# Designing an antibody Fv against a cupin-domain protein

How can one binding surface accommodate oily side chains, charged groups and exposed backbone at once? This site on a cupin type-2 domain-containing protein from Actinomycetota presents all three, spread over helices, strands and loops. Every structure and binding change described here comes from computation, not from measurement.

Target sequence: MTDSGPWTVRNLREIDDAAAGHGFGEIQEARFASKELEATRTGLSLQRIKPDRSSAFAHRHREAEEIYVVLSGSGHAHLDGETIELRPLDALRVAPAVVRSFAAGPDGLELLALGAAHPGDAELIPPAG

Starting design: VH: EVKLLESGPGLVAPSESLSITCTISGFKVTHYGVSWIRQPPGKGLEWLGVIWTNGYTVFNSLFKSRLSITRDNSKSQVFLEMDSLQTDDTAMYYCAKDEDYLPAAYWGQGTSVTVSS VL: EIVMTQSPKFMSTSIGDRVNITCKATQNANIQVTWYQQKPGQSPQALIFLATYRATGVPARFTGSGSGTDFTLTINNVKSEDLADYFCLQSVSKERTFGSGTKLEIK

This is the structural model for those sequences.
Amino acid sequence: MTDSGPWTVRNLREIDDAAAGHGFGEIQEARFASKELEATRTGLSLQRIKPDRSSAFAHRHREAEEIYVVLSGSGHAHLDGETIELRPLDALRVAPAVVRSFAAGPDGLELLALGAAHPGDAELIPPAG
Amino acid sequence: EVKLLESGPGLVAPSESLSITCTISGFKVTHYGVSWIRQPPGKGLEWLGVIWTNGYTVFNSLFKSRLSITRDNSKSQVFLEMDSLQTDDTAMYYCAKDEDYLPAAYWGQGTSVTVSS
Amino acid sequence: EIVMTQSPKFMSTSIGDRVNITCKATQNANIQVTWYQQKPGQSPQALIFLATYRATGVPARFTGSGSGTDFTLTINNVKSEDLADYFCLQSVSKERTFGSGTKLEIK
Repeated sequence: MTDSGPWTVRNLREIDDAAAGHGFGEIQEARFASKELEATRTGLSLQRIKPDRSSAFAHRHREAEEIYVVLSGSGHAHLDGETIELRPLDALRVAPAVVRSFAAGPDGLELLALGAAHPGDAELIPPAG
Repeated sequence: EVKLLESGPGLVAPSESLSITCTISGFKVTHYGVSWIRQPPGKGLEWLGVIWTNGYTVFNSLFKSRLSITRDNSKSQVFLEMDSLQTDDTAMYYCAKDEDYLPAAYWGQGTSVTVSS
Repeated sequence: EIVMTQSPKFMSTSIGDRVNITCKATQNANIQVTWYQQKPGQSPQALIFLATYRATGVPARFTGSGSGTDFTLTINNVKSEDLADYFCLQSVSKERTFGSGTKLEIK
């Protein structure tokens, strides 16, 4: 039984931006919803790449498959050297070992990222460009 | 405003146990990890361990048999316990706010622990 | 276990100089290296996250570089307030490890 009981409701835009005030905060925003929702098995975050910027870093996972859903804007994903154009409501499944990063178009790129919760699962890698 | 404050016994006899409390404000211990680091006088930093948001702990393997990290979420406190102290365990002990992207981003002021007979 | 070999152990420099402090990891640390500054009598404070990104409030004269096994903290135009010990930390493994530290003295 969690402290919040059997359900939690949070507005994702009201969750603190973890990147704010640090150097990569000029590039992207990251709102980690799982902790605010008190989720124990599901990872959820709201990510935003600012207009005309590219991800501050690339990453991959040891265990978790991730699904990304484009909420707004435009841009592309870099997936192990391949480039995939993205538009609103595209859903992208990425196997754990695939190195991924994103680049935003002129209006920015806003994404949900979903996956099973695995603490310490991410490897952070130099961005592809 | 993020604040961490370590509170410990100051002086501990050899072979006894150490218990230090990290009292936290400005974030929830269920939202960020809390790590423990120590610094012997005049020496460098030694990472001791971390408790993550789900209660999972990781310890430095050199100390693992002697360490315990626990927390009380409702009091916003994290506890470090270390058994079988010896004089070379004399150090400043710190707790720090932790997360994967921003390791040990904010530190407490530290609490001095002296192990002496 | 990943060992971070930090050099130099000591450095004496003049105001206005450029200083390089290095950490070499025994295994690939990707970009998961953080630099800390510890001024005399104070707790450590984060300078650089993810090898290259300055923490809040850190002056632009501090820069970080590197990936993989070789990492460098550069202090351009050294100032008297930069007198401190400097440490790297790898966080690519679950057991984190600090470098042994660099004491920077200002002439």

Binder residues carry VH or VL, and residues without a chain label belong to the target. Numbering runs sequentially along each chain. Each candidate is made from the running best, initially the starting design.

## Candidate 1

Problem: VH Thr30 has no steady target contact, VH Asn54 grazes Pro119, and VH Asp100 brushes Gly120 and Leu124. How would VH Thr30→Val + VH Asn54→Asp + VH Asp100→Ala change the interaction?

Solution: It is predicted to weaken it, so the starting design stays. No reliable bound arrangement emerges, and the loss cannot be assigned to any one mutation.

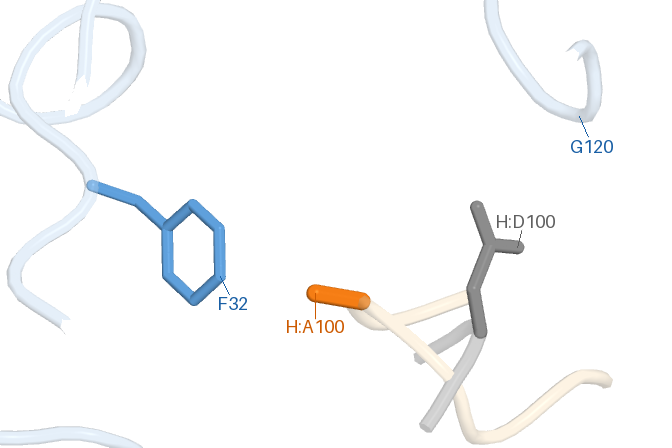
VH Asp100→Ala is shown with the old side chain in gray, the new one in orange, and target Phe32 and Gly120 in blue. Here and below, any dashes link polar atoms that lie close in one sampled model; the description keeps to bonds found in a majority of the models.

## Candidate 2

Problem: VH Thr30 makes no lasting contact, and VL Ala55 only skims His22. Would VH Thr30→Pro + VL Ala55→Asn compromise the hold on the target?

Solution: Unlikely; the predicted hold tightens, and both mutations are kept. Neither changes its own contacts. Elsewhere, VH Trp52 gains Pro119 and Gly120 and VH Asp100 gains Ala18, while VH His31 and VH Leu102 lose some contacts. The loops may settle differently, but the cause is unclear.

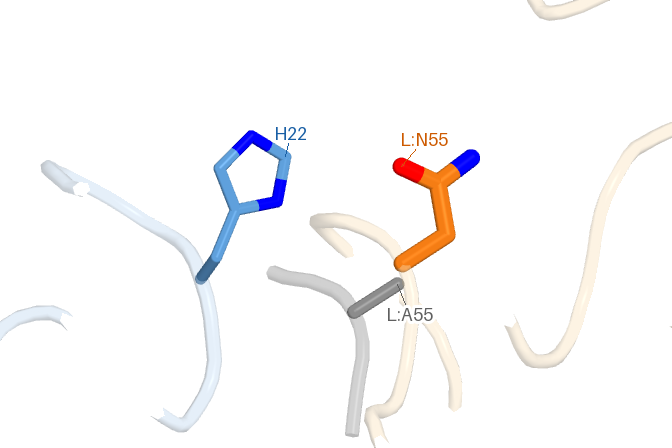
VL Ala55→Asn is shown beside target His22.

## Candidate 3

Problem: VH Asp100 now rests against Ala18 and Phe32 and forms a salt bridge with Lys35. VL Thr56 hydrogen-bonds to the Gly21 backbone. Is VH Asp100→Ser + VL Thr56→Gly favourable or unfavourable for binding?

Solution: Strongly unfavourable in the prediction, and the pair is dropped. The binder cannot be placed with confidence. Serine lacks the charge and glycine the hydroxyl behind the old polar links, so either loss could matter.

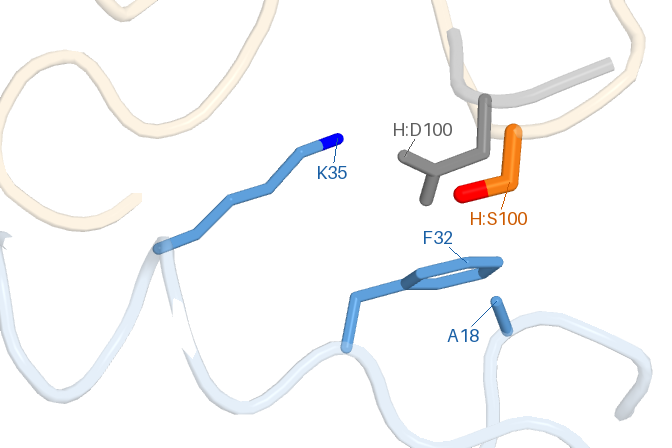
VH Asp100→Ser is shown with target Ala18, Phe32 and Lys35.

## Candidate 4

Problem: VL Leu50 lies against Phe57 and Leu124. Should we expect VL Leu50→Lys to leave binding intact, or change it?

Solution: Expect a large change for the worse; leucine stays. No dependable complex is found, probably because lysine brings a charge into a hydrophobic patch that cannot compensate it for lost water.

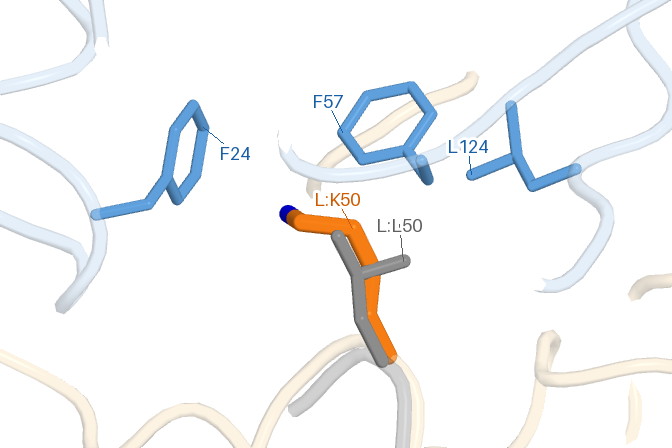
VL Leu50→Lys is shown among target Phe24, Phe57 and Leu124.

## Candidate 5

Problem: VH His31 touches Lys35 and hydrogen-bonds to its backbone. VL Ile31 contacts Phe57, Leu124, Ile125 and Pro126, and shares a backbone hydrogen bond with Leu124. Does VH His31→Phe + VL Ile31→Arg favour or disfavour binding?

Solution: It heavily disfavours predicted binding and is discarded. The bound geometry is uncertain. Phenylalanine cannot make histidine's hydrogen bond, and arginine puts charge on an oily surface, so both are plausible causes.

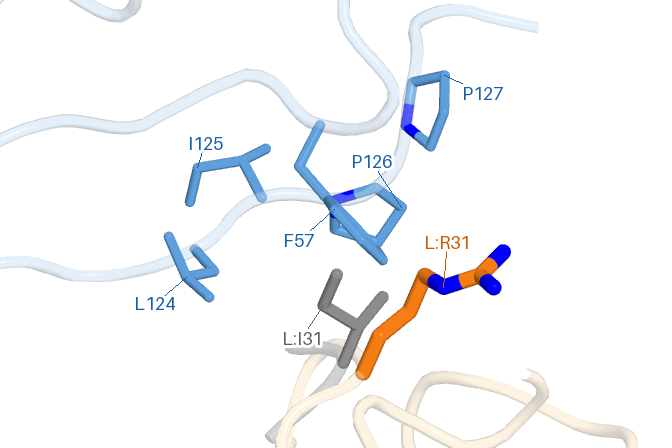
VL Ile31→Arg is shown with target Phe57 and Leu124 through Pro127.

## Candidate 6

Problem: VL Ile31 still spans Phe57 and the stretch from Leu124 to Pro126. How would VL Ile31→Leu change the interaction?

Solution: It would weaken the modelled interaction, so isoleucine remains. Leucine keeps the backbone bond and touches Ile125 and Pro126, but stops packing against Phe57 and Leu124. Several VH contacts also shift. Since these side chains are isomers, the position of the branch seems to matter.

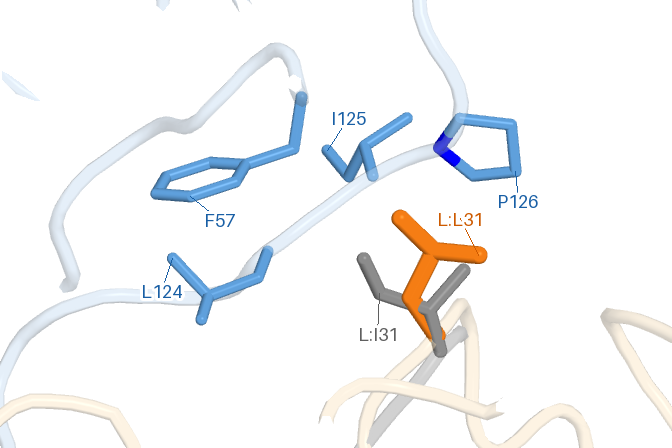
VL Ile31→Leu is shown against target Phe57, Leu124, Ile125 and Pro126.

## Candidate 7

Problem: VH His31 bonds to the Lys35 backbone. VL Gln32 lies along Glu123 and Leu124 and bonds to the latter's backbone, while VL Phe49 meets His22 and Phe24. Would VH His31→Phe + VL Gln32→Tyr + VL Phe49→Met compromise the hold?

Solution: Yes, the computed hold suffers badly, and the running best stands. No trustworthy placement results. Replacing two hydrogen-bonding side chains with bulkier rings may be responsible, though the three mutations cannot be separated.

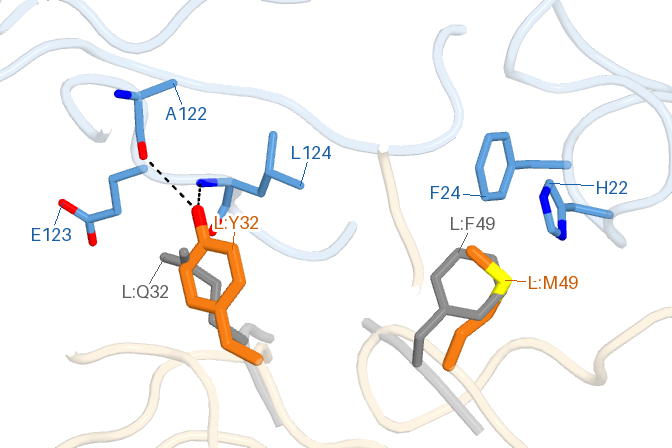
VL Gln32→Tyr + VL Phe49→Met is shown with target His22, Phe24 and Ala122 through Leu124.

## Candidate 8

Problem: VH Leu102, in the third heavy-chain binding loop, currently has no consistent target contact. Is VH Leu102→Ile favourable or unfavourable?

Solution: Favourable for predicted binding, and it is carried forward. Isoleucine just reaches His22, too lightly to explain the gain. Its branching near the backbone might help shape the loop.

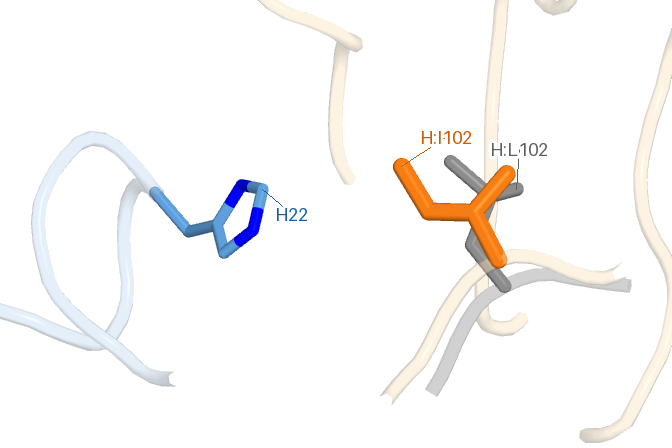
VH Leu102→Ile is shown near target His22.

## Candidate 9

Problem: VL Asn30, in the first light-chain binding loop, leans on Ile125. Should we expect VL Asn30→Gly to leave binding intact, or change it?

Solution: Expect a change for the better; glycine joins the running best. It only grazes Leu124 and Ile125, but VL Leu50 gains Phe24, VL Ser67 gains Pro126 and VL Val92 gains Glu123. Removing the side chain may let the light chain sit closer.

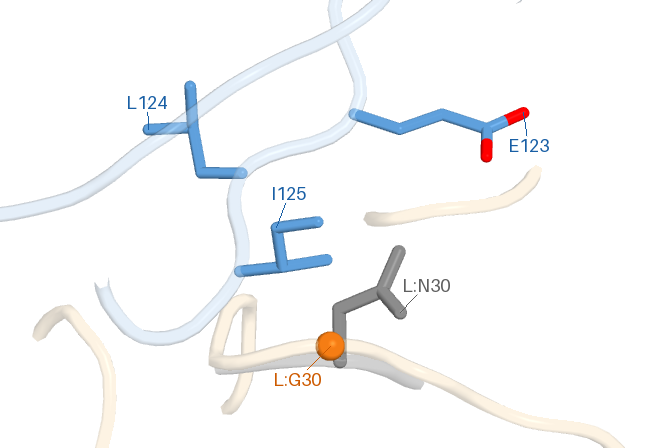
VL Asn30→Gly is shown alongside target Glu123, Leu124 and Ile125.

## Candidate 10

Problem: VH Asp100 contacts Ala18 and Phe32 while pairing with the charge of Lys35. Does VH Asp100→Tyr favour or disfavour binding?

Solution: It sharply disfavours computed binding and is not kept. Tyrosine preserves the packing but loses the salt bridge, and the hydrogen bonds from VH His31 and VH Tyr32 to Lys35 also vanish. A negative charge here probably organises this cluster, consistent with the setbacks involving alanine and serine.

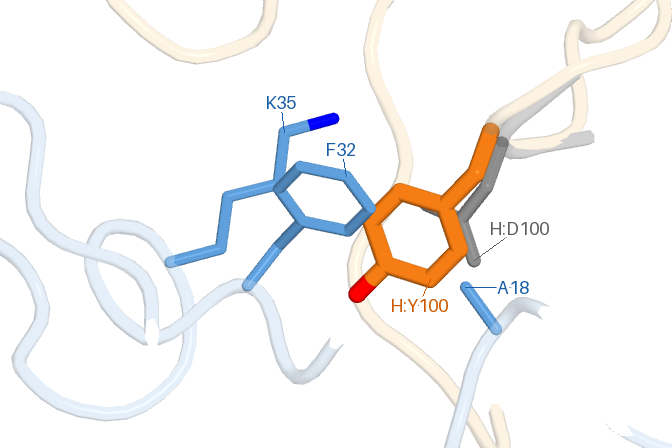
VH Asp100→Tyr is shown with target Ala18, Phe32 and Lys35.

## Candidate 11

Problem: VL Gln32 touches Glu123 and Leu124 and now hydrogen-bonds to the backbone of both Ala122 and Leu124. How would VL Gln32→Leu change the interaction?

Solution: It is predicted to weaken it greatly, so glutamine stays. Leucine touches the same residues but makes neither bond, and two VH hydrogen bonds to Lys35 disappear too. Covering polar backbone without offering it a partner is likely costly.

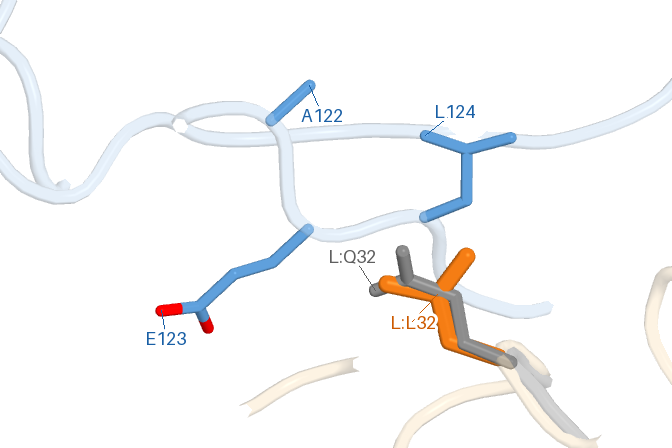
VL Gln32→Leu is shown beside target Ala122, Glu123 and Leu124.

## Candidate 12

Problem: VH Asp100 engages Ala18, Phe32 and Lys35. VH Tyr101 nestles among Ala18, Phe24, Phe32 and Phe57, and the framework residue VL Phe49 touches Phe24. Would VH Asp100→Glu + VH Tyr101→Phe + VL Phe49→His compromise the hold?

Solution: Unlikely; the modelled hold tightens, and all three are adopted. VH Glu100 keeps the packing and salt bridge, VH Phe101 adds His22 to its neighbours, and VL His49 meets His22 and bonds to its backbone. VH Ile102 also settles against His22, although VH Asn54 loses Thr40 and VL Leu50 loses Phe24. Fuller engagement of His22 with the charge pair intact may explain the joint gain.

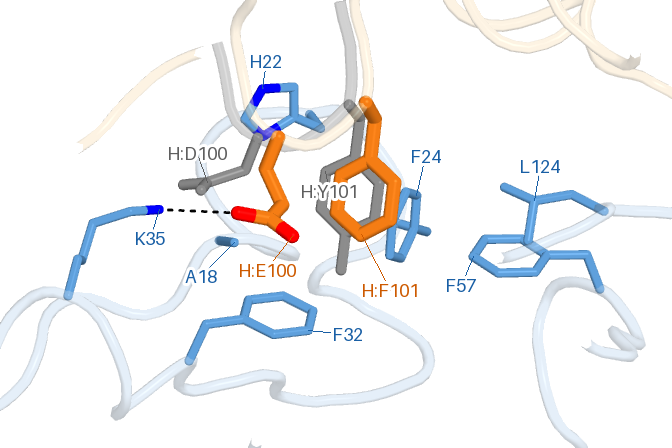
VH Asp100→Glu + VH Tyr101→Phe is shown with target residues including Ala18, His22, Phe24, Phe32, Lys35 and Phe57.

## Candidate 13

Problem: VH Glu99 hydrogen-bonds to His22. VL Val92 touches Glu123 and bonds through its own backbone to Arg62, which VL Lys94 also contacts. Is VH Glu99→Asp + VL Val92→Ser + VL Lys94→Arg favourable or unfavourable?

Solution: Favourable by prediction, and this becomes the running best. Both hydrogen bonds survive, though VL Ser92 gives up Glu123. VL Arg94 adds a salt bridge with Asp121, which may outweigh its closeness to the positive Arg62, but its contribution is not isolated.

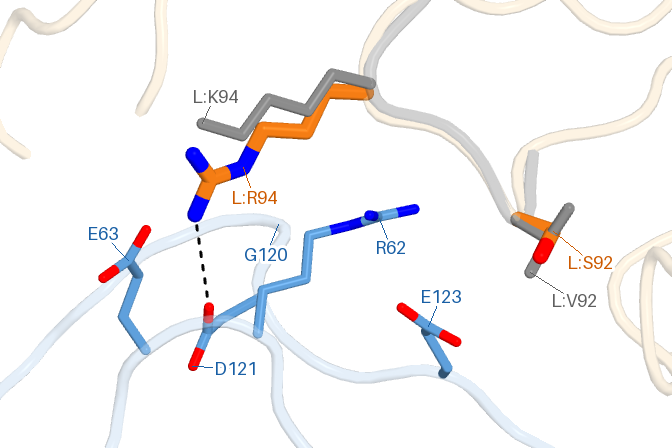
VL Val92→Ser + VL Lys94→Arg is shown with target Arg62, Glu63, Gly120, Asp121 and Glu123.

## Candidate 14

Problem: VH Lys28 forms a salt bridge with Glu38, VL Gly30 skims Leu124 through Pro126, and VL Arg94 touches Arg62 and pairs with Asp121. Should we expect VH Lys28→Asn + VL Gly30→Ile + VL Arg94→Tyr to leave binding intact, or change it?

Solution: Expect it to become much worse; none is kept. Both salt bridges go, although VL Tyr94 hydrogen-bonds to Asp121. VL Ile30 packs along Glu123 through Ile125, while the bonds from VL Ile31 to Leu124 and VL Gln32 to Ala122 are lost. Missing charge pairs and a crowded loop could both contribute.

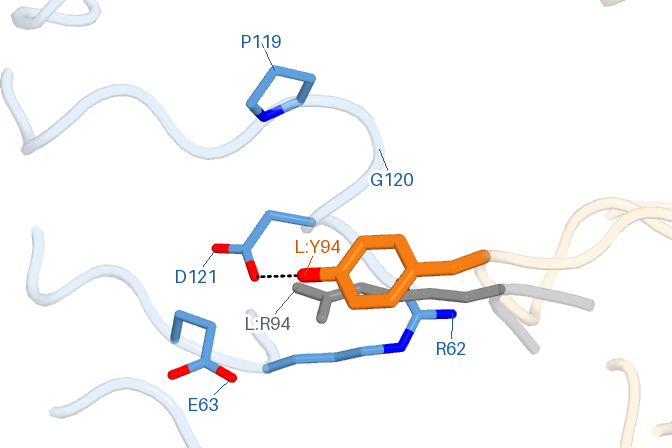
VL Arg94→Tyr is shown with target Arg62, Glu63 and Pro119 through Asp121.

## What does this target want from a binder?

The best design is candidate 13, which also carries the mutations of candidates 2, 8, 9 and 12. It is predicted to bind far better than the start, with a confidently modelled interface.

Final design: VH: EVKLLESGPGLVAPSESLSITCTISGFKVPHYGVSWIRQPPGKGLEWLGVIWTNGYTVFNSLFKSRLSITRDNSKSQVFLEMDSLQTDDTAMYYCAKDDEFIPAAYWGQGTSVTVSS VL: EIVMTQSPKFMSTSIGDRVNITCKATQNAGIQVTWYQQKPGQSPQALIHLATYRNTGVPARFTGSGSGTDFTLTINNVKSEDLADYFCLQSSSRERTFGSGTKLEIK

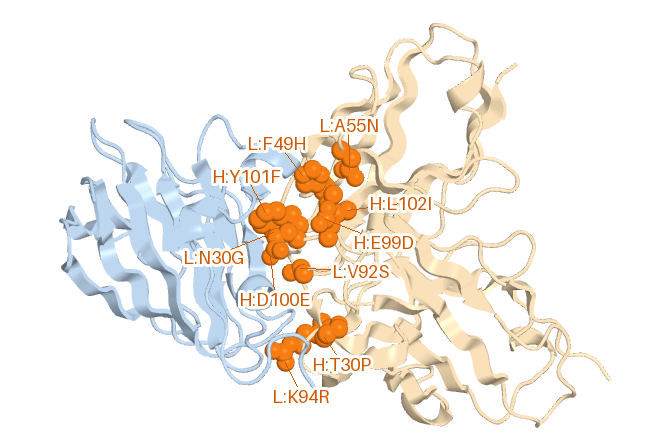
The final complex is shown with the target in pale blue, the binder in pale orange, and side chains that differ from the start as orange spheres.

The predictions favour a closely fitted hydrophobic centre: an aromatic ring at VH position 101 among Phe24, Phe32 and Phe57, with VL Ile31 and VL Leu50 covering Phe57 and Leu124. Nearby, they prefer glycine at VL position 30 and isoleucine at VH position 102.

Around that centre, the clearest preferences are an acidic side chain at VH position 100 for Lys35 and the amide of VL Gln32 for the Ala122 and Leu124 backbone. Combined mutations give less direct support to histidines at VH position 31 and VL position 49 as backbone partners, and to positive charges at VH position 28 and VL position 94 facing Glu38 and Asp121.

The predictions argue against placing charge in the hydrophobic centre, moving the branch of VL Ile31, or trading a salt bridge or a hydrogen bond to backbone for packing alone.